Engineer: The surface this antibody Fv covers is an exposed strand and the neighbouring helices and loops of a MoaD/ThiS family protein from the Asgard group.

The target is: MKIRIIGFVKKYFGFEEKEVHFEGKKRLDEILDFTDVPVNLMAVIVNEKAAKIDQEVENTDKVIITQIVAGGC

The starting Fv is: VH: QVQLQQWGAGLLKPSETLSLTCAVYGGSFRGYYWSWIRQPPGKGLEWIGEINHSGVYIYNPSLKSRVTMSVDTSKNQFSLKVSSVTAADTAVYFCARRVTRTGEIDVWGKGTTVTVSS VL: QSVLTQPPSASGTPGQRVSISCSGSSSNSRSSDVWWYQQLPGTAPKLLIFDNDERPSGVPDRFSGSKSGTSASLAISGLRSEDEADYYCAASVGPTSAVVFGTGTKVTVL

Folding the sequences together gives this model.
């Protein structure tokens, strides 16, 4: 599973890009540690679709975690 | 205080499977990656890979075809297997804890010497 | 196949300052933070510096780290005989965030 983290939230995970491996299906919060992460300030994207941190994922999925910013307005 | 205790067979013949286990005491098993690192005699450190409590793993690309890691979360244990060993696999093997957020390895086991006879 | 190059040795007399370089010679470690480990003879490595310049609790302030571009450095001020050890830098590399250790530096106290 390929993971990319964009923006200020990368400080909470310690990487910008990571590829991890696992068997079967797992929840995203079993793969990444969201403890003390400001999840309300981020968007989680799995295979180009919005997702929650407890979404079930597969080893072939692509995950992007990005900051939510108000700057678009 | 987190402590790591490791054990396994120290003397192997070529083609055998190396098998080591590490137990975690005095701290959380969840929320970290659990690593194996080796050091051949008189040489530097080589990271083998890591695994977390739910079985998510990363292996060193140069070794991944021969490496299998596993966890037993009920016992706070993680294990390394290296198949088809040769004399090049002779080393001290360390288990260790990797901090997920900052990425450093901050706690090390004492090491297990593994010798592969020629 | 190390991507982090260190000098094979460094030496000093007690009280001197010794510096150890760590150079990323590949595209893999250009924005990664650098860690430093001390390995006393016959022992497991010990974390000395993380996040380029942070010391864990219990590490003396005579150990300091720095990073400039693709190069990092560990400095030992006030060198003591107990500092005679092997020193390794490390970083995460590539899309797997695999750990790569430097080639190692033996510090000798004269």

How do they meet?

Analyst: Every structure and shift in binding here is predicted, not measured. Numbering is sequential along each chain, with H: and L: marking the binder's heavy and light chains and target residues unprefixed. CDR-H2 lies against V20, H21, F22 and I31, CDR-L3 meets E17 to E19, and CDR-H3 reaches Y12 and G14. Each round modifies the template, the best design so far.

Engineer: What does L:S32N do in CDR-L1?

Analyst: It is predicted to be tolerated, with no real gain, so the template stays. Neither side chain keeps a hold on the target, although H:R101 gains a hydrogen bond to the Y12 backbone.

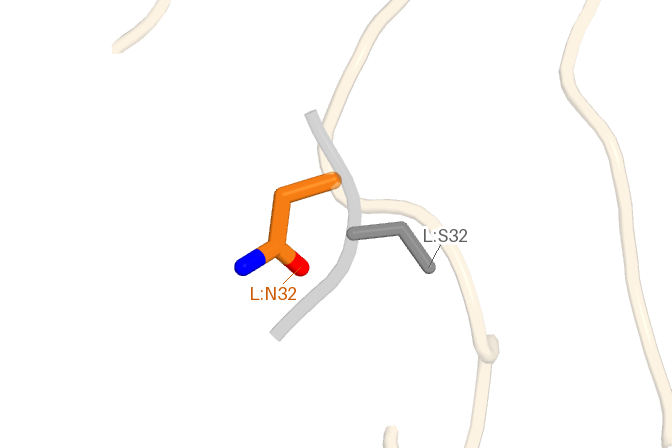
L:S32N, with no target residue near enough to draw; close-ups show old side chains gray, new ones orange and target residues blue. The close-ups each come from a single predicted structure, whose polar contacts are dashed; the discussion ignores those that don't recur across predictions.

Engineer: And H:R101K in CDR-H3 with L:T96P in CDR-L3?

Analyst: Predicted affinity is far higher, and both enter the template. The lysine leaves Y12 and G14 to lie against acidic D33 and hydrogen-bond to the T35 backbone. Proline rests on E19, which threonine only grazed. K18 trades its H:E50 salt bridge for a hydrogen bond with H:Y33. Either change could be responsible.

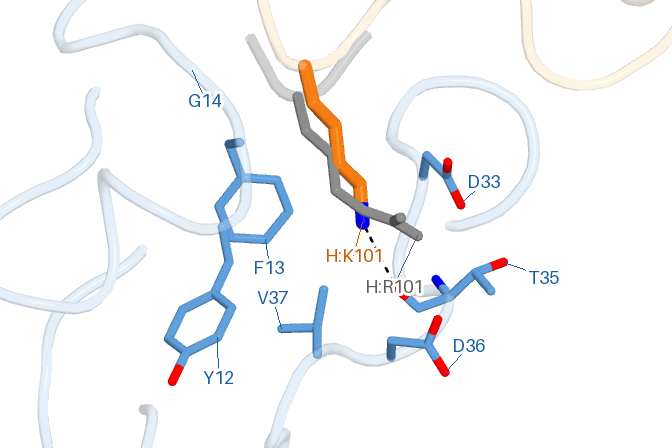
H:R101K with target Y12, G14, D33 and T35.

Engineer: What about H:Y57F in CDR-H2 with L:P95K in CDR-L3?

Analyst: That is a far poorer predicted binder. Phenylalanine keeps tyrosine's contacts with H21 and F22, and lysine forms a salt bridge with E17, which proline hardly reached. The contacts don't explain the drop; losing proline's rigidity may matter.

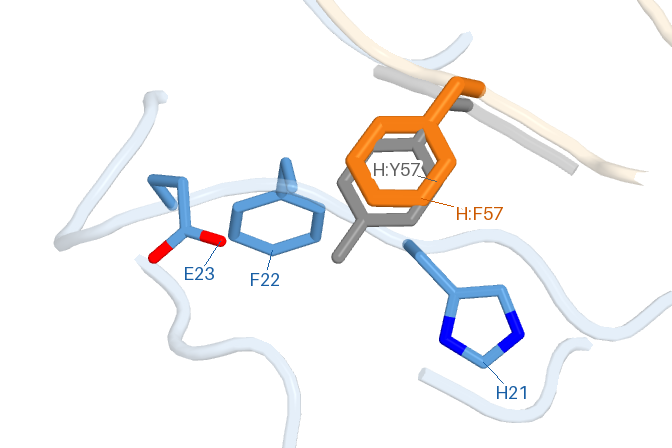
H:Y57F beside target H21, F22 and E23.

Engineer: How does H:I58M fare in CDR-H2?

Analyst: It underperforms in silico. Isoleucine touches both K18 and V20, whereas methionine keeps only K18, and H:N52 loses its hydrogen bond to the E30 backbone. A long, flexible side chain probably fits less snugly against V20.

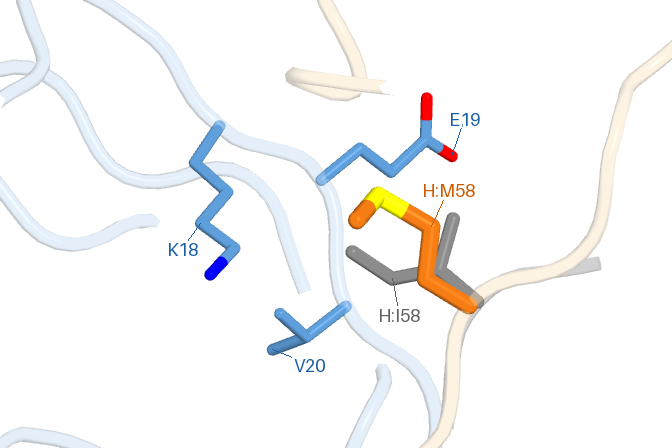
H:I58M beside target K18, E19 and V20.

Engineer: Take H:Y33T in CDR-H1 with H:T100Y in CDR-H3.

Analyst: The pair is predicted to bind worse. The new tyrosine turns a glancing contact into packing against L32 and D33, plus a bond to the D33 backbone. However, the short H:T33 loses the hydrogen bond to K18, which may outweigh that.

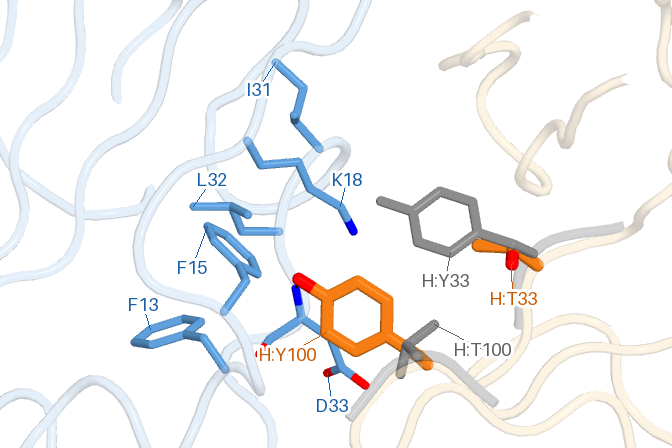
H:Y33T and H:T100Y with target F13, K18, L32 and D33.

Engineer: What happens with L:S92E and L:G94N, both in CDR-L3?

Analyst: They are predicted to be advantageous and join the template. Neither old residue had a lasting contact. Glutamate now forms a salt bridge with K18, and asparagine brushes E17 to E19. K18 loses its H:Y33 bond and sits near the positive H:R98, so the added acid plausibly helps, though this round doesn't isolate it.

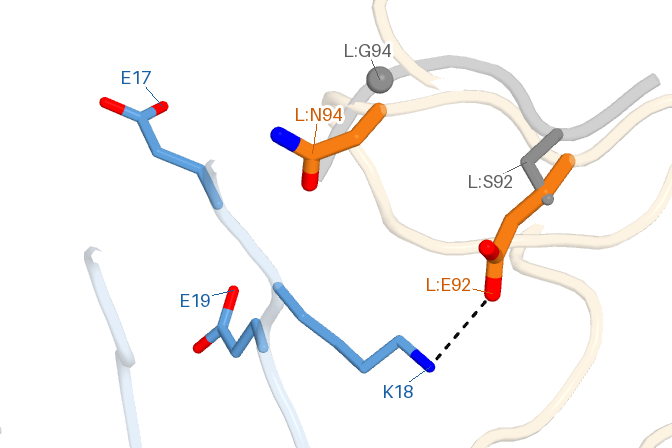
L:S92E and L:G94N with target E17, K18 and E19.

Engineer: And H:V56I in CDR-H2 with H:K101N?

Analyst: Predicted affinity is far lower. Valine nestles among V20, F22, K26 and I31; the larger isoleucine loses I31. Asparagine gives up lysine's contacts with D33 and T35, and both H:N52 and H:S54 release the E30 backbone. Crowding may displace CDR-H2, but either change could contribute.

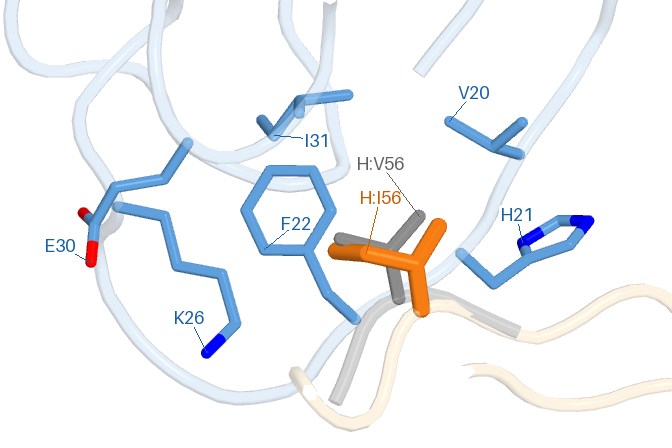
H:V56I among target V20, F22, K26 and I31.

Engineer: What does H:I58V do?

Analyst: It gives a better predicted binder, which becomes the template. Valine keeps V20 but no longer presses on K18, which regains its salt bridge with H:E50. Since methionine kept K18 and lost V20, I infer that this position suits a compact hydrophobic group that leaves K18 room.

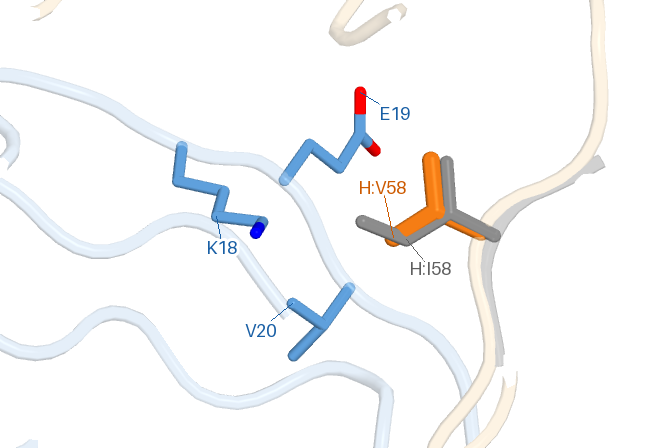
H:I58V beside target K18, E19 and V20.

Engineer: How about H:S54G with H:V58N, both in CDR-H2?

Analyst: Together they are predicted to be highly damaging. Glycine keeps the backbone bond to K26 but, lacking a hydroxyl, loses the one to E30. Polar asparagine only skims V20, where valine packed. The links from H:E50 to K18 and H:N52 to E30 also disappear.

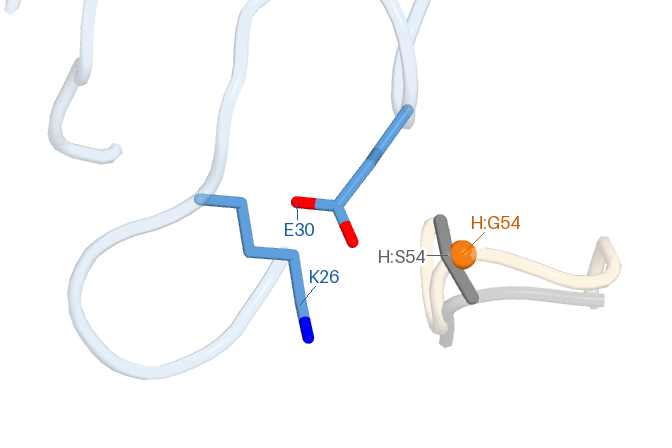
H:S54G with target K26 and E30.

Engineer: And H:Y33F with H:N52D in CDR-H2?

Analyst: That design is predicted to bind far worse. In this template H:Y33 again bonds to K18, which phenylalanine cannot do. Aspartate loses asparagine's bond to the E30 backbone, probably because it cannot donate a hydrogen, and H:S54 lets go too. A new salt bridge between H:K101 and D33 apparently doesn't compensate.

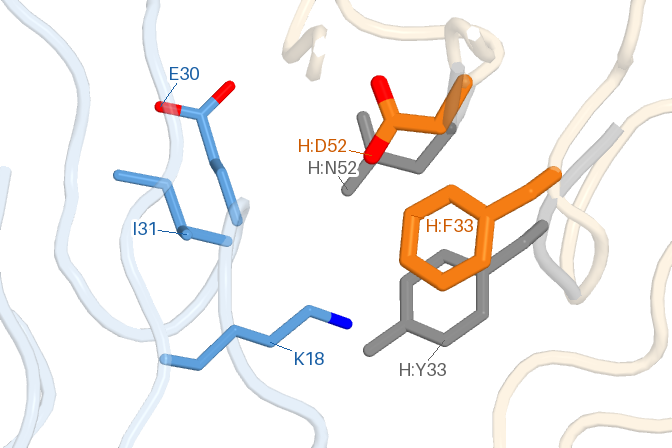
H:Y33F and H:N52D with target K18, E30 and I31.

Engineer: Suppose H:N52D comes with L:E92D instead.

Analyst: Predicted affinity is lower than the template's. Again H:D52 and H:S54 miss the E30 backbone. L:D92 loses the K18 salt bridge, suggesting that reach matters as well as charge, although the two effects can't be separated.

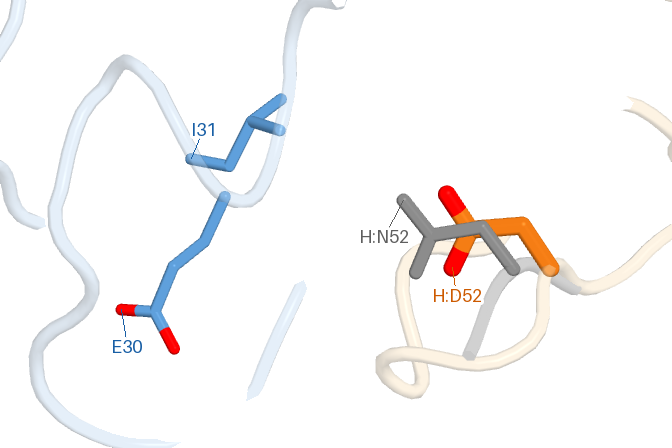
H:N52D beside target E30 and I31.

Engineer: What of L:S97G in CDR-L3?

Analyst: It underperforms badly in silico. Serine's hydrogen bond to the E19 backbone goes, leaving a faint touch on K18. L:P96 gains a backbone bond to E19, but L:E92 loses K18 and H:Y57 loses E23. Serine probably holds the loop in place better than flexible glycine.

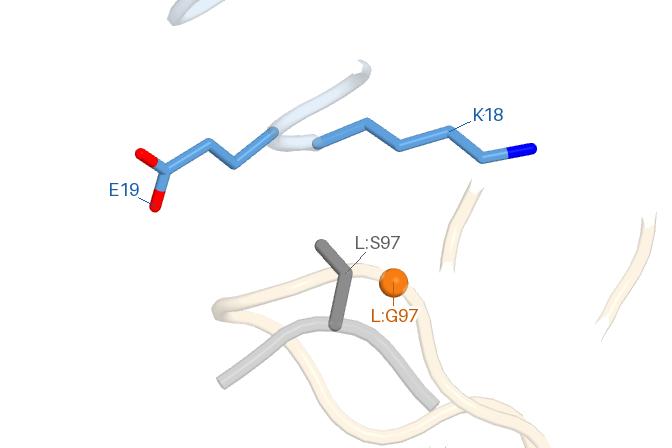
L:S97G beside target K18 and E19.

Engineer: And H:K101Q with L:N94H?

Analyst: Predicted affinity is about unchanged, so the template stays. By now H:K101 only grazes the region from K11 to G14, as does glutamine. Histidine preserves asparagine's hydrogen bond and packing with E17 and adds contact with K18, to no evident benefit.

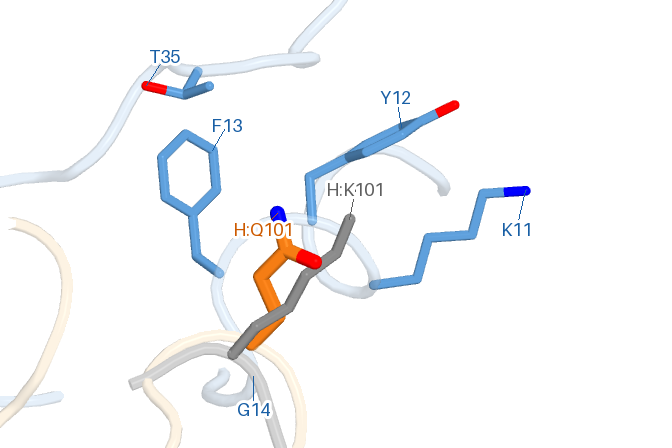
H:K101Q near target K11, Y12, F13 and G14.

Engineer: How does H:Y33F do alongside H:S54R?

Analyst: The result is a much poorer predicted binder. Phenylalanine again forfeits the K18 bond. Arginine forms a salt bridge with E30, but positions H:52 and H:54 lose that residue's backbone, and H:V56 slips off F22 and K26. Its bulk may cost more than its charge earns.

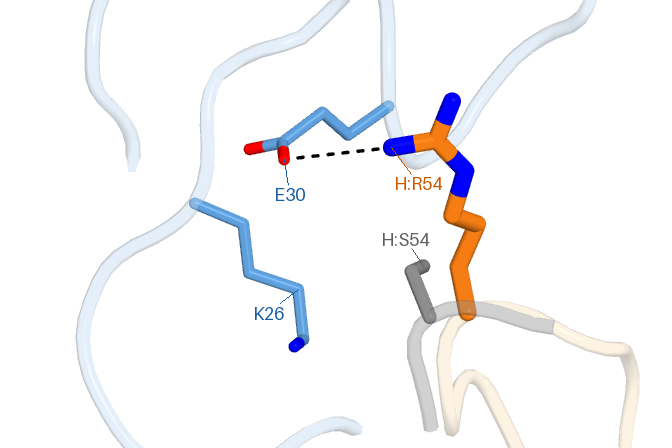
H:S54R with target K26 and E30.

Engineer: What about H:V56T with H:Y57A?

Analyst: They are predicted to be severely damaging. Threonine, valine's size but polar, retains only V20. Alanine keeps the backbone pairing with H21 but loses the ring's packing on H21 and F22 and the bond to E23. The binder shifts, and new contacts, H:Y59 with H21 and H:K64 with E19, seem a poor exchange.

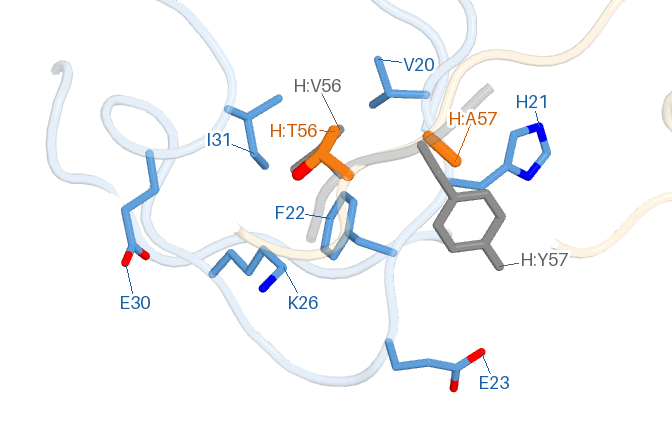
H:V56T and H:Y57A with target V20, H21, F22, E23 and I31.

Engineer: And H:H53R with H:V56W in the same loop?

Analyst: This pair is predicted to bind much worse. Arginine loses histidine's slight contact with E30. Tryptophan reaches K18 and bonds to the I31 backbone but abandons F22 and K26, while H:N52 loses E30. It is probably too large for valine's niche.

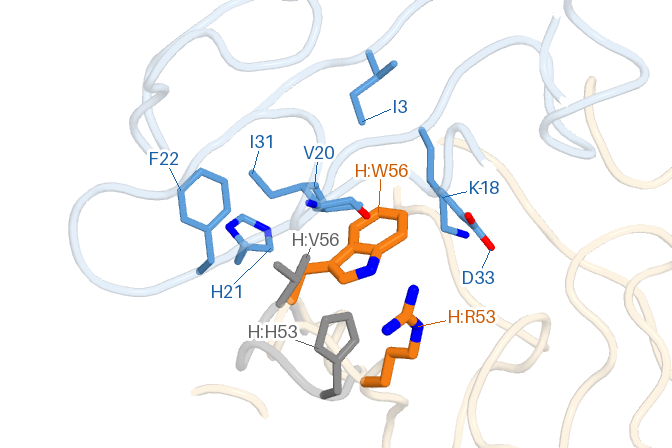
H:H53R and H:V56W with target K18, V20, F22 and I31.

Engineer: Which design comes out best overall?

Analyst: The template carrying H:I58V, H:R101K, L:S92E, L:G94N and L:T96P, which is predicted to bind far better than the start, with a confidently modelled interface.

Its sequence is: VH: QVQLQQWGAGLLKPSETLSLTCAVYGGSFRGYYWSWIRQPPGKGLEWIGEINHSGVYVYNPSLKSRVTMSVDTSKNQFSLKVSSVTAADTAVYFCARRVTKTGEIDVWGKGTTVTVSS VL: QSVLTQPPSASGTPGQRVSISCSGSSSNSRSSDVWWYQQLPGTAPKLLIFDNDERPSGVPDRFSGSKSGTSASLAISGLRSEDEADYYCAAEVNPPSAVVFGTGTKVTVL

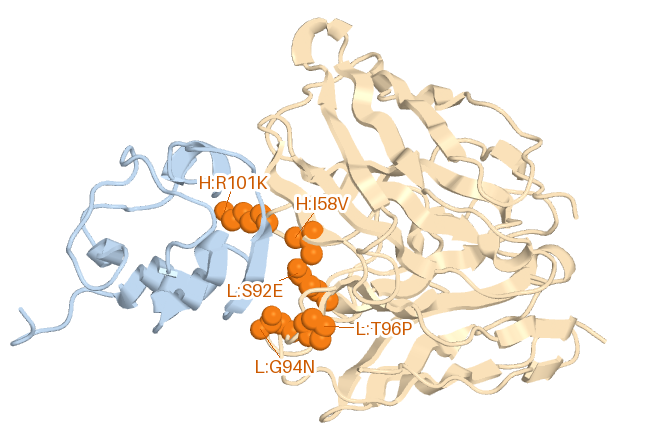
The final complex, target pale blue and binder pale orange, with side chains that differ from the start as orange spheres.

Engineer: What does this target want from a binder?

Analyst: The predictions favor a closely fitted CDR-H2: small hydrophobic valines at H:56 and H:58 over the V20 patch, H:Y57 along H21 to E23, and compact hydrogen-bond donors, H:N52 and H:S54, facing the E30 backbone. They favor surrounding K18 with the H:Y33 hydroxyl and the glutamates H:E50 and L:E92, while L:S97 holds the E19 backbone. Positions L:32, L:94 and H:101 accept some polar alternatives.

They disfavor bulk at H:54, bulk or polarity at H:56 and H:58, aspartate at H:52, and glycine in place of the bonding serines. Much of that rests on paired changes, so the evidence is cleanest for H:58 and L:97. A new salt bridge or a larger ring is not expected to pay if it dislodges the existing backbone hydrogen bonds.